Student: The target is pollen-specific protein C13 from Phaseoleae, possibly just one domain of it.

Target sequence: MGKIVLALKKIILLSEKEIFHVKGSVYCDTCRAGFETNATFYIQGAKVGIQCKERKTMKVVYYTEGVTDSTGTYHIEVENDHRDNICECVLVKSPIKWCNTPDSGRDKSSIVLTHHQNGVVNHLHYANAMGYLRD

Starting binder, a 75-residue minibinder: MSKKKLIAETMEEVALEIKDGVFVTPKISRVINSKGEERFIIDFISDYQETLIIPNRKQAIFVYESRVKALKEVQ

In silico complex, binder last:
């Protein structure tokens, strides 16, 4: 009887850990417009990083990567709280050699990876789209 | 001929929680294309999650600020 109660308490404690989800897209700016247009396409297999910098030193203290799926969308999960850090998505690598120049106005996306409320177990940030310029 | 590059800058952005545990980052940016044309880009302008392009600076700022205000008030 006591083992079952202890196991349930352990499961409840684990389920209360906050998981941070970051979803976004990567596109190719075929017209070099500086933004998405009807002529853009979304890039499958683009490597995206999440980096967090310590606010006082501006040194990178956390980094992880993900890759866009067949729709050009990435989904990166982070289990740790980064409340005192400045976090952003960044372009790492395009699989398309003729569309691999990051657009300096669209090569980063600010995100929040902080624990805000009791009871919220899934934290989701819809990141702004990031883009490469066609050569 | 001019070798002007695409010029882009973030004017303002803010991360907002639009419902419990869901965040977005409304943003207004300025782009000057190679032809010298100025455009203002507003991210997360509507529930469609579309990017809006406005050539007029005052109108773009008004739209962006109105959107951010609405998001903060509805929370």
């Amino acid at each position: 009887m006591g083992k079952i109660v202890l196991a349930l308490k352990k499961i409840i404690l684990l389920s209360e850990k906050e998981i941070f989800h970051v979803k976004g897209s990567v596109y190719c700016d075929t017209c070099r417009a500086g933004f998405e247009t009807n002529a853009t396409f979304y890039i499958q297999g683009a490597k995206v990083g999440i980096q967090c910098k310590e606010r006082k030193t501006m040194k990178v203290v956390y980094y992880t990567e993900g890759v866009t799926d067949s729709t050009g969308t990435y989904h990166i999960e982070v289990e740790n709280d980064h409340r005192d850090n400045i976090c952003e998505c960044v372009l790492v690598k395009s699989p398309i050699k003729w569309c691999n120049t990051p657009d300096s106005g669209r090569d980063k996306s600010s995100i929040v990876l902080t624990h805000h409320q009791n009871g919220v177990v899934n934290h989701l940030h819809y990141a702004n789209a990031m883009g490469y310029l066609r050569d | 001929m001019s070798k002007k590059k695409l010029i882009a800058e973030t004017m303002e952005e803010v991360a907002l929680e639009i419902k419990d545990g869901v965040f977005v980052t409304p943003k207004i940016s300025r782009v000057i294309n190679s032809k010298g044309e100025e455009r203002f880009i507003i991210d997360f302008i509507s529930d469609y999650q579309e990017t809006l392009i406005i050539p007029n600076r005052k109108q773009a700022i008004f739209v962006y600020e109105s959107r951010v205000k609405a998001l903060k008030e509805v929370q």

Where is the site?

Tutor: It spans the target's strand around Leu124 and Tyr126, and loops carrying Phe35, Arg106 and Asn128. All structures and outcomes here are computed, so real binding may differ.

Student: What does E13S+E17K+K27M do?

Tutor: Predicted affinity decreases sharply, and no reliable pose emerges. The binder's Glu13 hydrogen-bonds to target Ser110, which a shorter serine may not reach. The other two positions only graze the target.

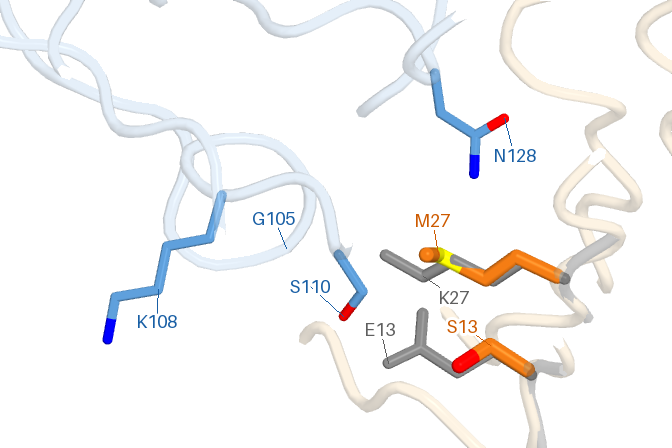
K27M and E13S overlaid on the earlier pose near Gly105, Lys108, Ser110 and Asn128, with old side chains gray, new ones orange and target residues blue. Only one of the repeated predictions is pictured each time, with dashes for its possible hydrogen bonds; only those that persist from model to model count as bonds in the text.

Student: And E17K+V22F+K27E?

Tutor: It is a far poorer predicted binder, with no dependable placement. The binder's Val22 rests against target Tyr126, where phenylalanine may be too bulky, but two charge reversals confound that reading.

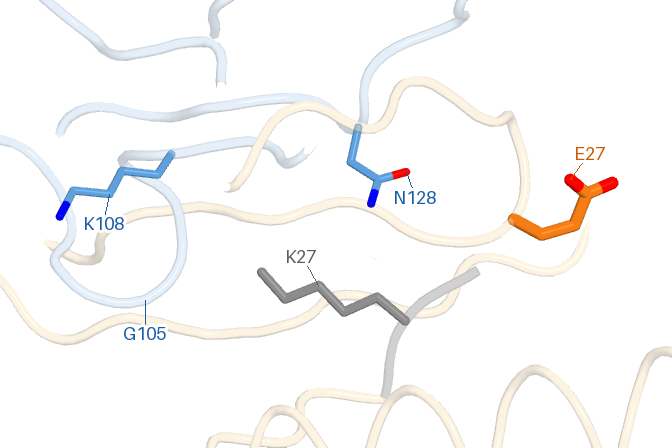
K27E overlaid on the earlier pose, near target Gly105, Lys108 and Asn128.

Student: How about V31L+Q49R?

Tutor: Predicted affinity increases, making this the running best. On the binder, leucine at strand position 31 reaches target Phe35. Arg49, replacing a loop glutamine without steady contacts, hydrogen-bonds to the backbone of target Ala127. Either longer side chain could be responsible.

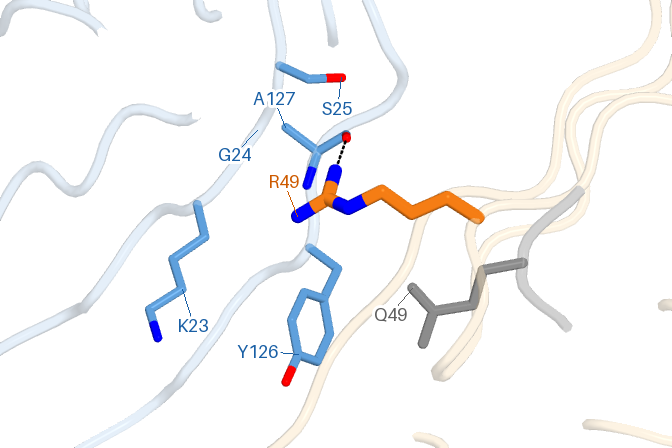
Q49R with target Ser25, Tyr126 and Ala127.

Student: What about M11R+E13L+F23M?

Tutor: Predicted affinity is much lower, and the pose is uncertain. Leucine cannot make Glu13's hydrogen bond to target Ser110, and methionine lacks the ring that binder Phe23 lays against target His123 and His125.

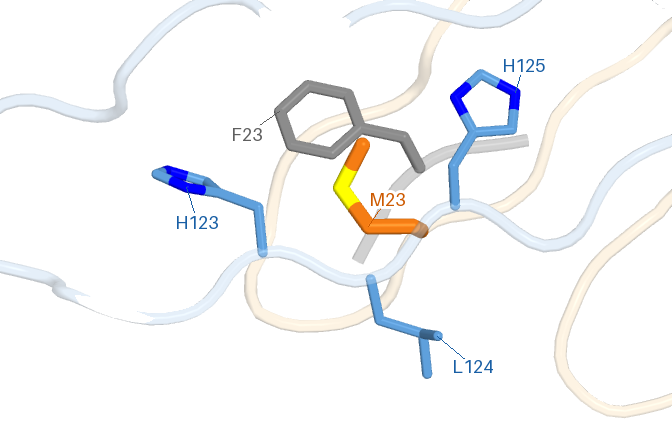
F23M overlaid on the earlier pose, beside target His123, Leu124 and His125.

Student: And L6Q+L31W+D43Q?

Tutor: This is expected to reduce affinity greatly, leaving no credible pose. Glutamine gives up binder Asp43's salt bridge to target Arg106. Tryptophan may crowd target Phe35, and position 6 turns polar where it lay against target Arg32.

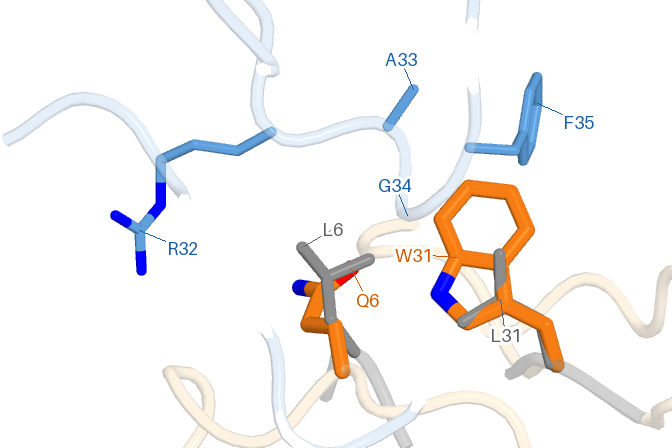
L6Q and L31W overlaid on the earlier pose, along target Arg32 to Phe35.

Student: What happens with A8W+F23I?

Tutor: Predicted affinity decreases steeply, and the model cannot place the binder reliably. Tryptophan may not fit where binder Ala8 brushes target Gly105, while isoleucine removes the ring beside target His123 and His125.

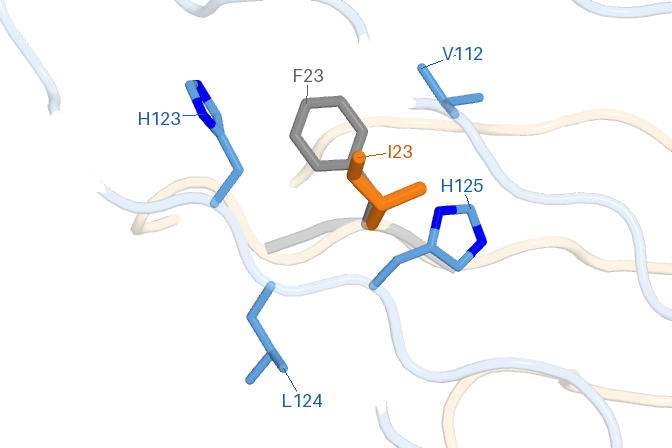
F23I overlaid on the earlier pose, near target Val112, His123 and His125.

Student: And L6I+I45A?

Tutor: It is a much better predicted binder and becomes the running best. Binder loop position 45 had no steady contact, but as alanine it nestles against target Asn128 and makes a backbone hydrogen bond to it. Ile6 only skims target Arg32, and the binder's Leu31 gains target Gly34 while its Phe23 loses His123. A smaller residue at 45 may allow a closer approach, though neither edit is tested alone.

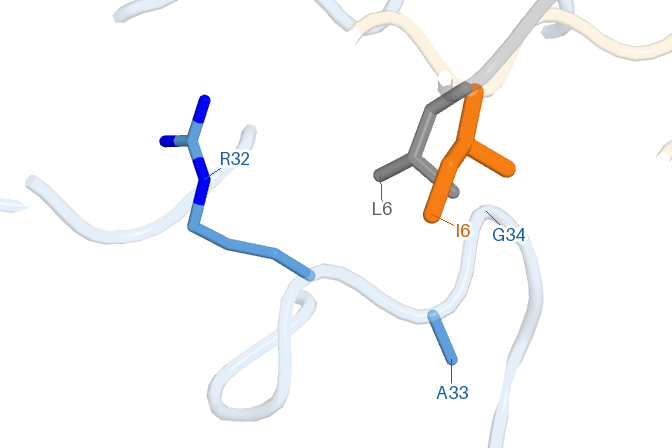
L6I beside target Arg32, Ala33 and Gly34.

Student: What does V24T+D43Y do?

Tutor: Predicted affinity is far lower, without a trustworthy pose. Threonine puts a hydroxyl where binder Val24 meets target Tyr126. Tyrosine removes a like charge near target Glu36, but also the salt bridge to Arg106.

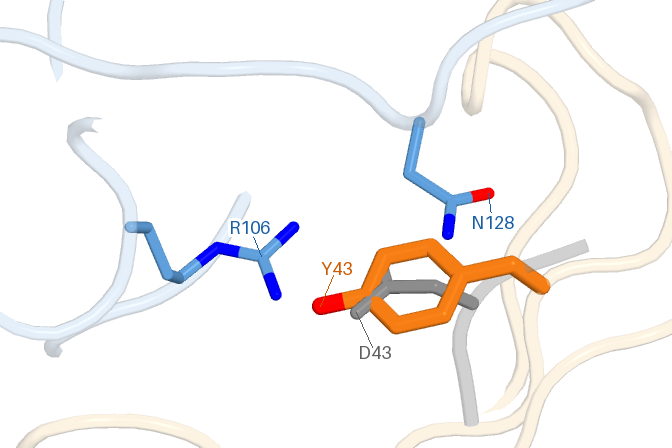
D43Y overlaid on the earlier pose, with target Arg106 and Asn128.

Student: How about A8H+T25V+F44L?

Tutor: These edits are expected to enhance affinity, and they join the running best. Where alanine hardly touched, binder His8 fits against target Gly34, Gly105 and Arg106 and hydrogen-bonds to Asp103. The binder's Val25 gives up threonine's hydrogen bond to target His125 but keeps the backbone bond to Asn128, and position 44 stays peripheral. His8 is the likeliest contributor, though not isolated.

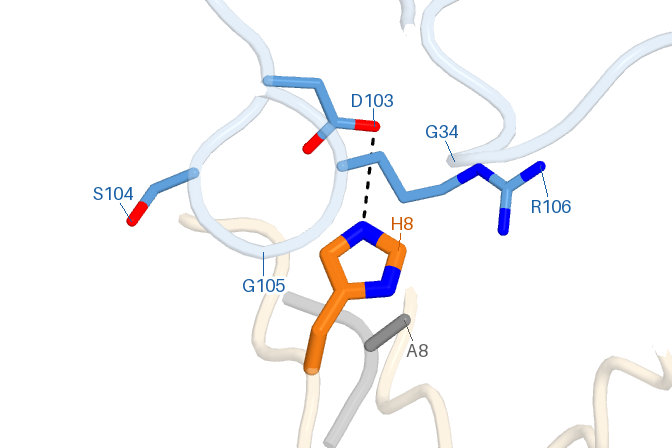
A8H among target Gly34 and Asp103 to Arg106.

Student: And H8R+V25T+R49E?

Tutor: Predicted affinity decreases greatly, and no convincing pose remains. In the running best, binder Arg49 now lies against target Tyr42 and hydrogen-bonds to Thr73 and the Thr71 backbone, a donor role glutamate cannot fill. Arginine at 8 may also be repelled by target Arg106.

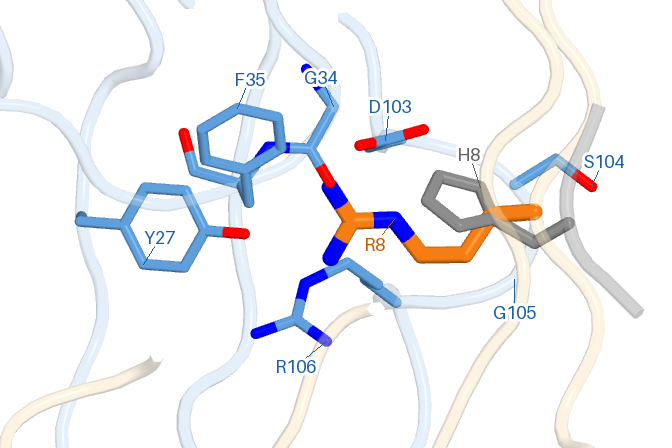
H8R overlaid on the earlier pose, near target Gly34, Asp103 and Arg106.

Student: What about E17Q+F23P+I41F?

Tutor: It is a far poorer predicted binder with no settled pose. The backbone of binder Phe23 pairs with target Leu124 and Tyr126, and proline lacks the amide hydrogen such pairing needs. Phenylalanine may also fit badly where binder Ile41 meets target Phe35 and Arg106.

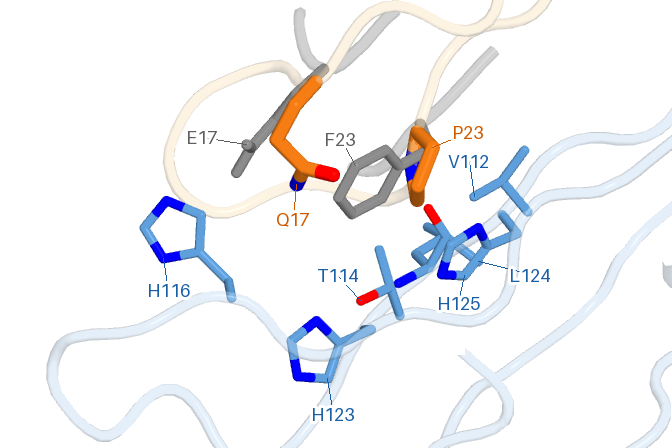
F23P and E17Q overlaid on the earlier pose, near target His116 and His123 to His125.

Student: And K3N+H8Q+F23T?

Tutor: Predicted affinity is much lower. The binder's Asn3 loses lysine's contact with target Arg32, its Gln8 trades the Asp103 hydrogen bond for bonds to Gly34 and Arg106, and its Ile41 leaves Arg106. Binder Thr23 keeps the strand pairing and the His125 contact, so that pairing alone seems insufficient.

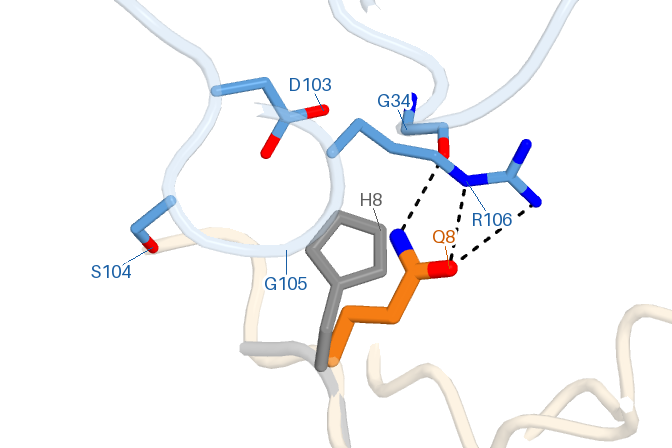
H8Q with target Gly34 and Asp103 to Arg106.

Student: What happens with V25L+L31M+A45I?

Tutor: The variant is expected to reduce affinity substantially. Binder Leu25 adds contacts with target Ser110 and Ile111, but Met31 loses target Gly34, and isoleucine at 45 loses both interactions with Asn128. That fits the idea that 45 should be small.

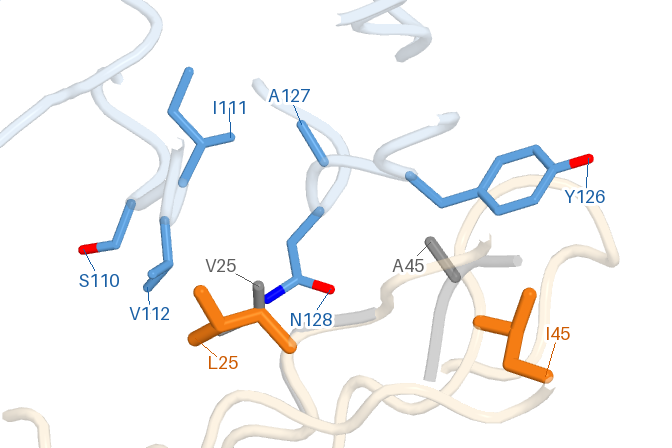
V25L and A45I near target Ser110, Ile111 and Asn128.

Student: And I41F+R49E?

Tutor: Predicted affinity decreases markedly. Binder Phe41 keeps target Arg106 but loses Phe35, and Glu49 loses all of arginine's steady contacts. The binder's Leu31 and Ala45 also shed contacts, suggesting a wider shift.

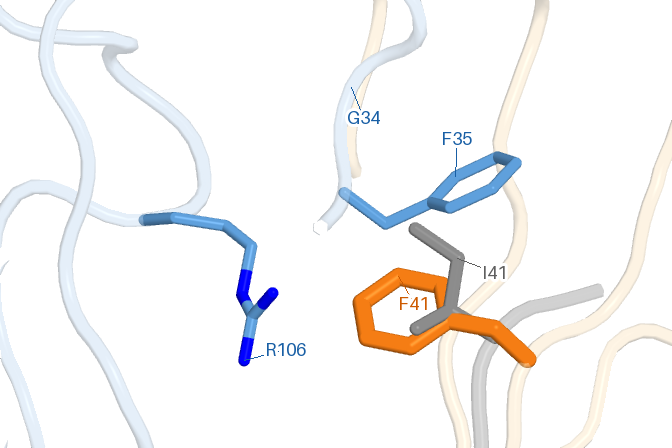
I41F beside target Gly34, Phe35 and Arg106.

Student: How about H8K+F23P+R49E?

Tutor: Predicted affinity is far lower, and the placement is unreliable. The edits plausibly disturb three separate patches: His8's fit beside target Asp103, the strand pairing, and Arg49's bonds to target Thr71 and Thr73.

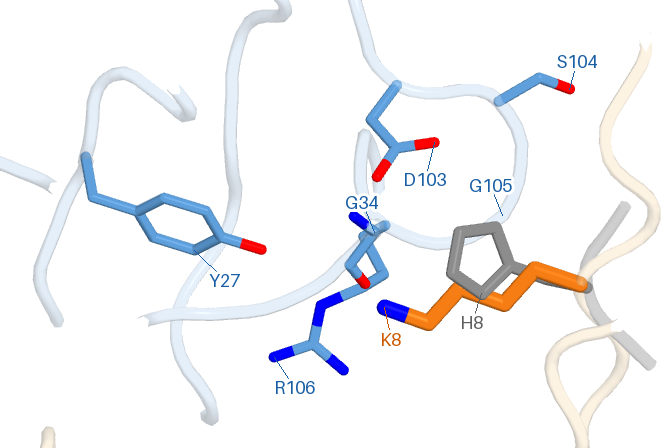
H8K overlaid on the earlier pose, near target Gly34, Asp103 and Arg106.

Student: And G21E+K27R+I53F?

Tutor: It is a much poorer predicted binder. The binder's Glu21 keeps its backbone bond to target Leu124 and adds Val120, while its Phe53 still meets Phe35. However, Arg27 brings positive charge near target Arg106, which binder Ile41 no longer touches. Repulsion may contribute, but the contacts do not settle the cause.

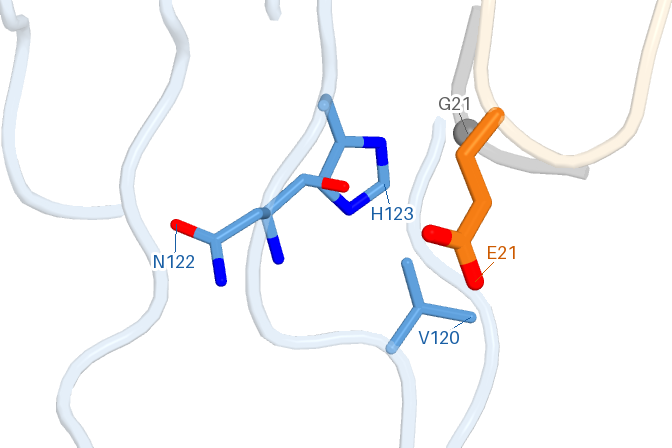
G21E near target Val120, Asn122 and His123.

Student: Which design is best overall?

Tutor: The one carrying L6I+A8H+T25V+V31L+F44L+I45A+Q49R, with a confidently modelled interface and much higher predicted affinity than the start.

Final sequence: MSKKKIIHETMEEVALEIKDGVFVVPKISRLINSKGEERFIIDLASDYRETLIIPNRKQAIFVYESRVKALKEVQ

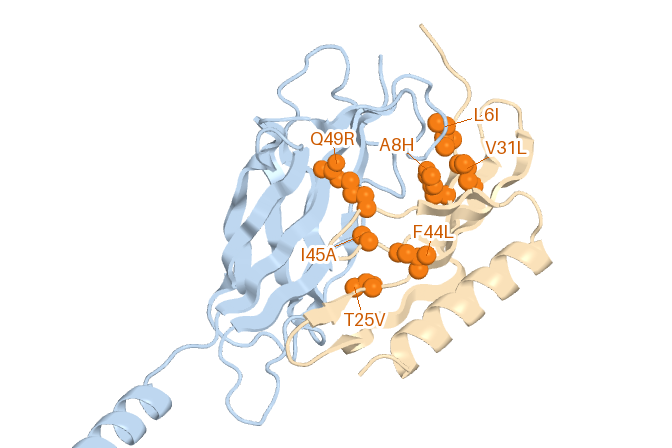
The final complex, target pale blue and binder pale orange, with side chains that differ from the start as orange spheres.

Student: So what does this target want from a binder?

Tutor: The predictions favor a binder backbone at 21 and 23 that pairs with target Leu124 and Tyr126, with Phe23 against His125 and valines at 22 and 24 against Tyr126. They favor aliphatic side chains at binder 31, 41 and 53 around target Phe35, and a small residue at 45 beside Asn128.

The favored polar pairs, binder first, are His8 with Asp103, Glu13 with Ser110, Asp43 with Arg106, and Arg49 with Thr71 and Thr73.

They disfavor proline in the pairing strand, larger aromatics around Phe35, glutamate at 49, losing Asp43's charge, and extra positive charge near Arg106. Since every variant combines edits, each of these preferences remains an inference.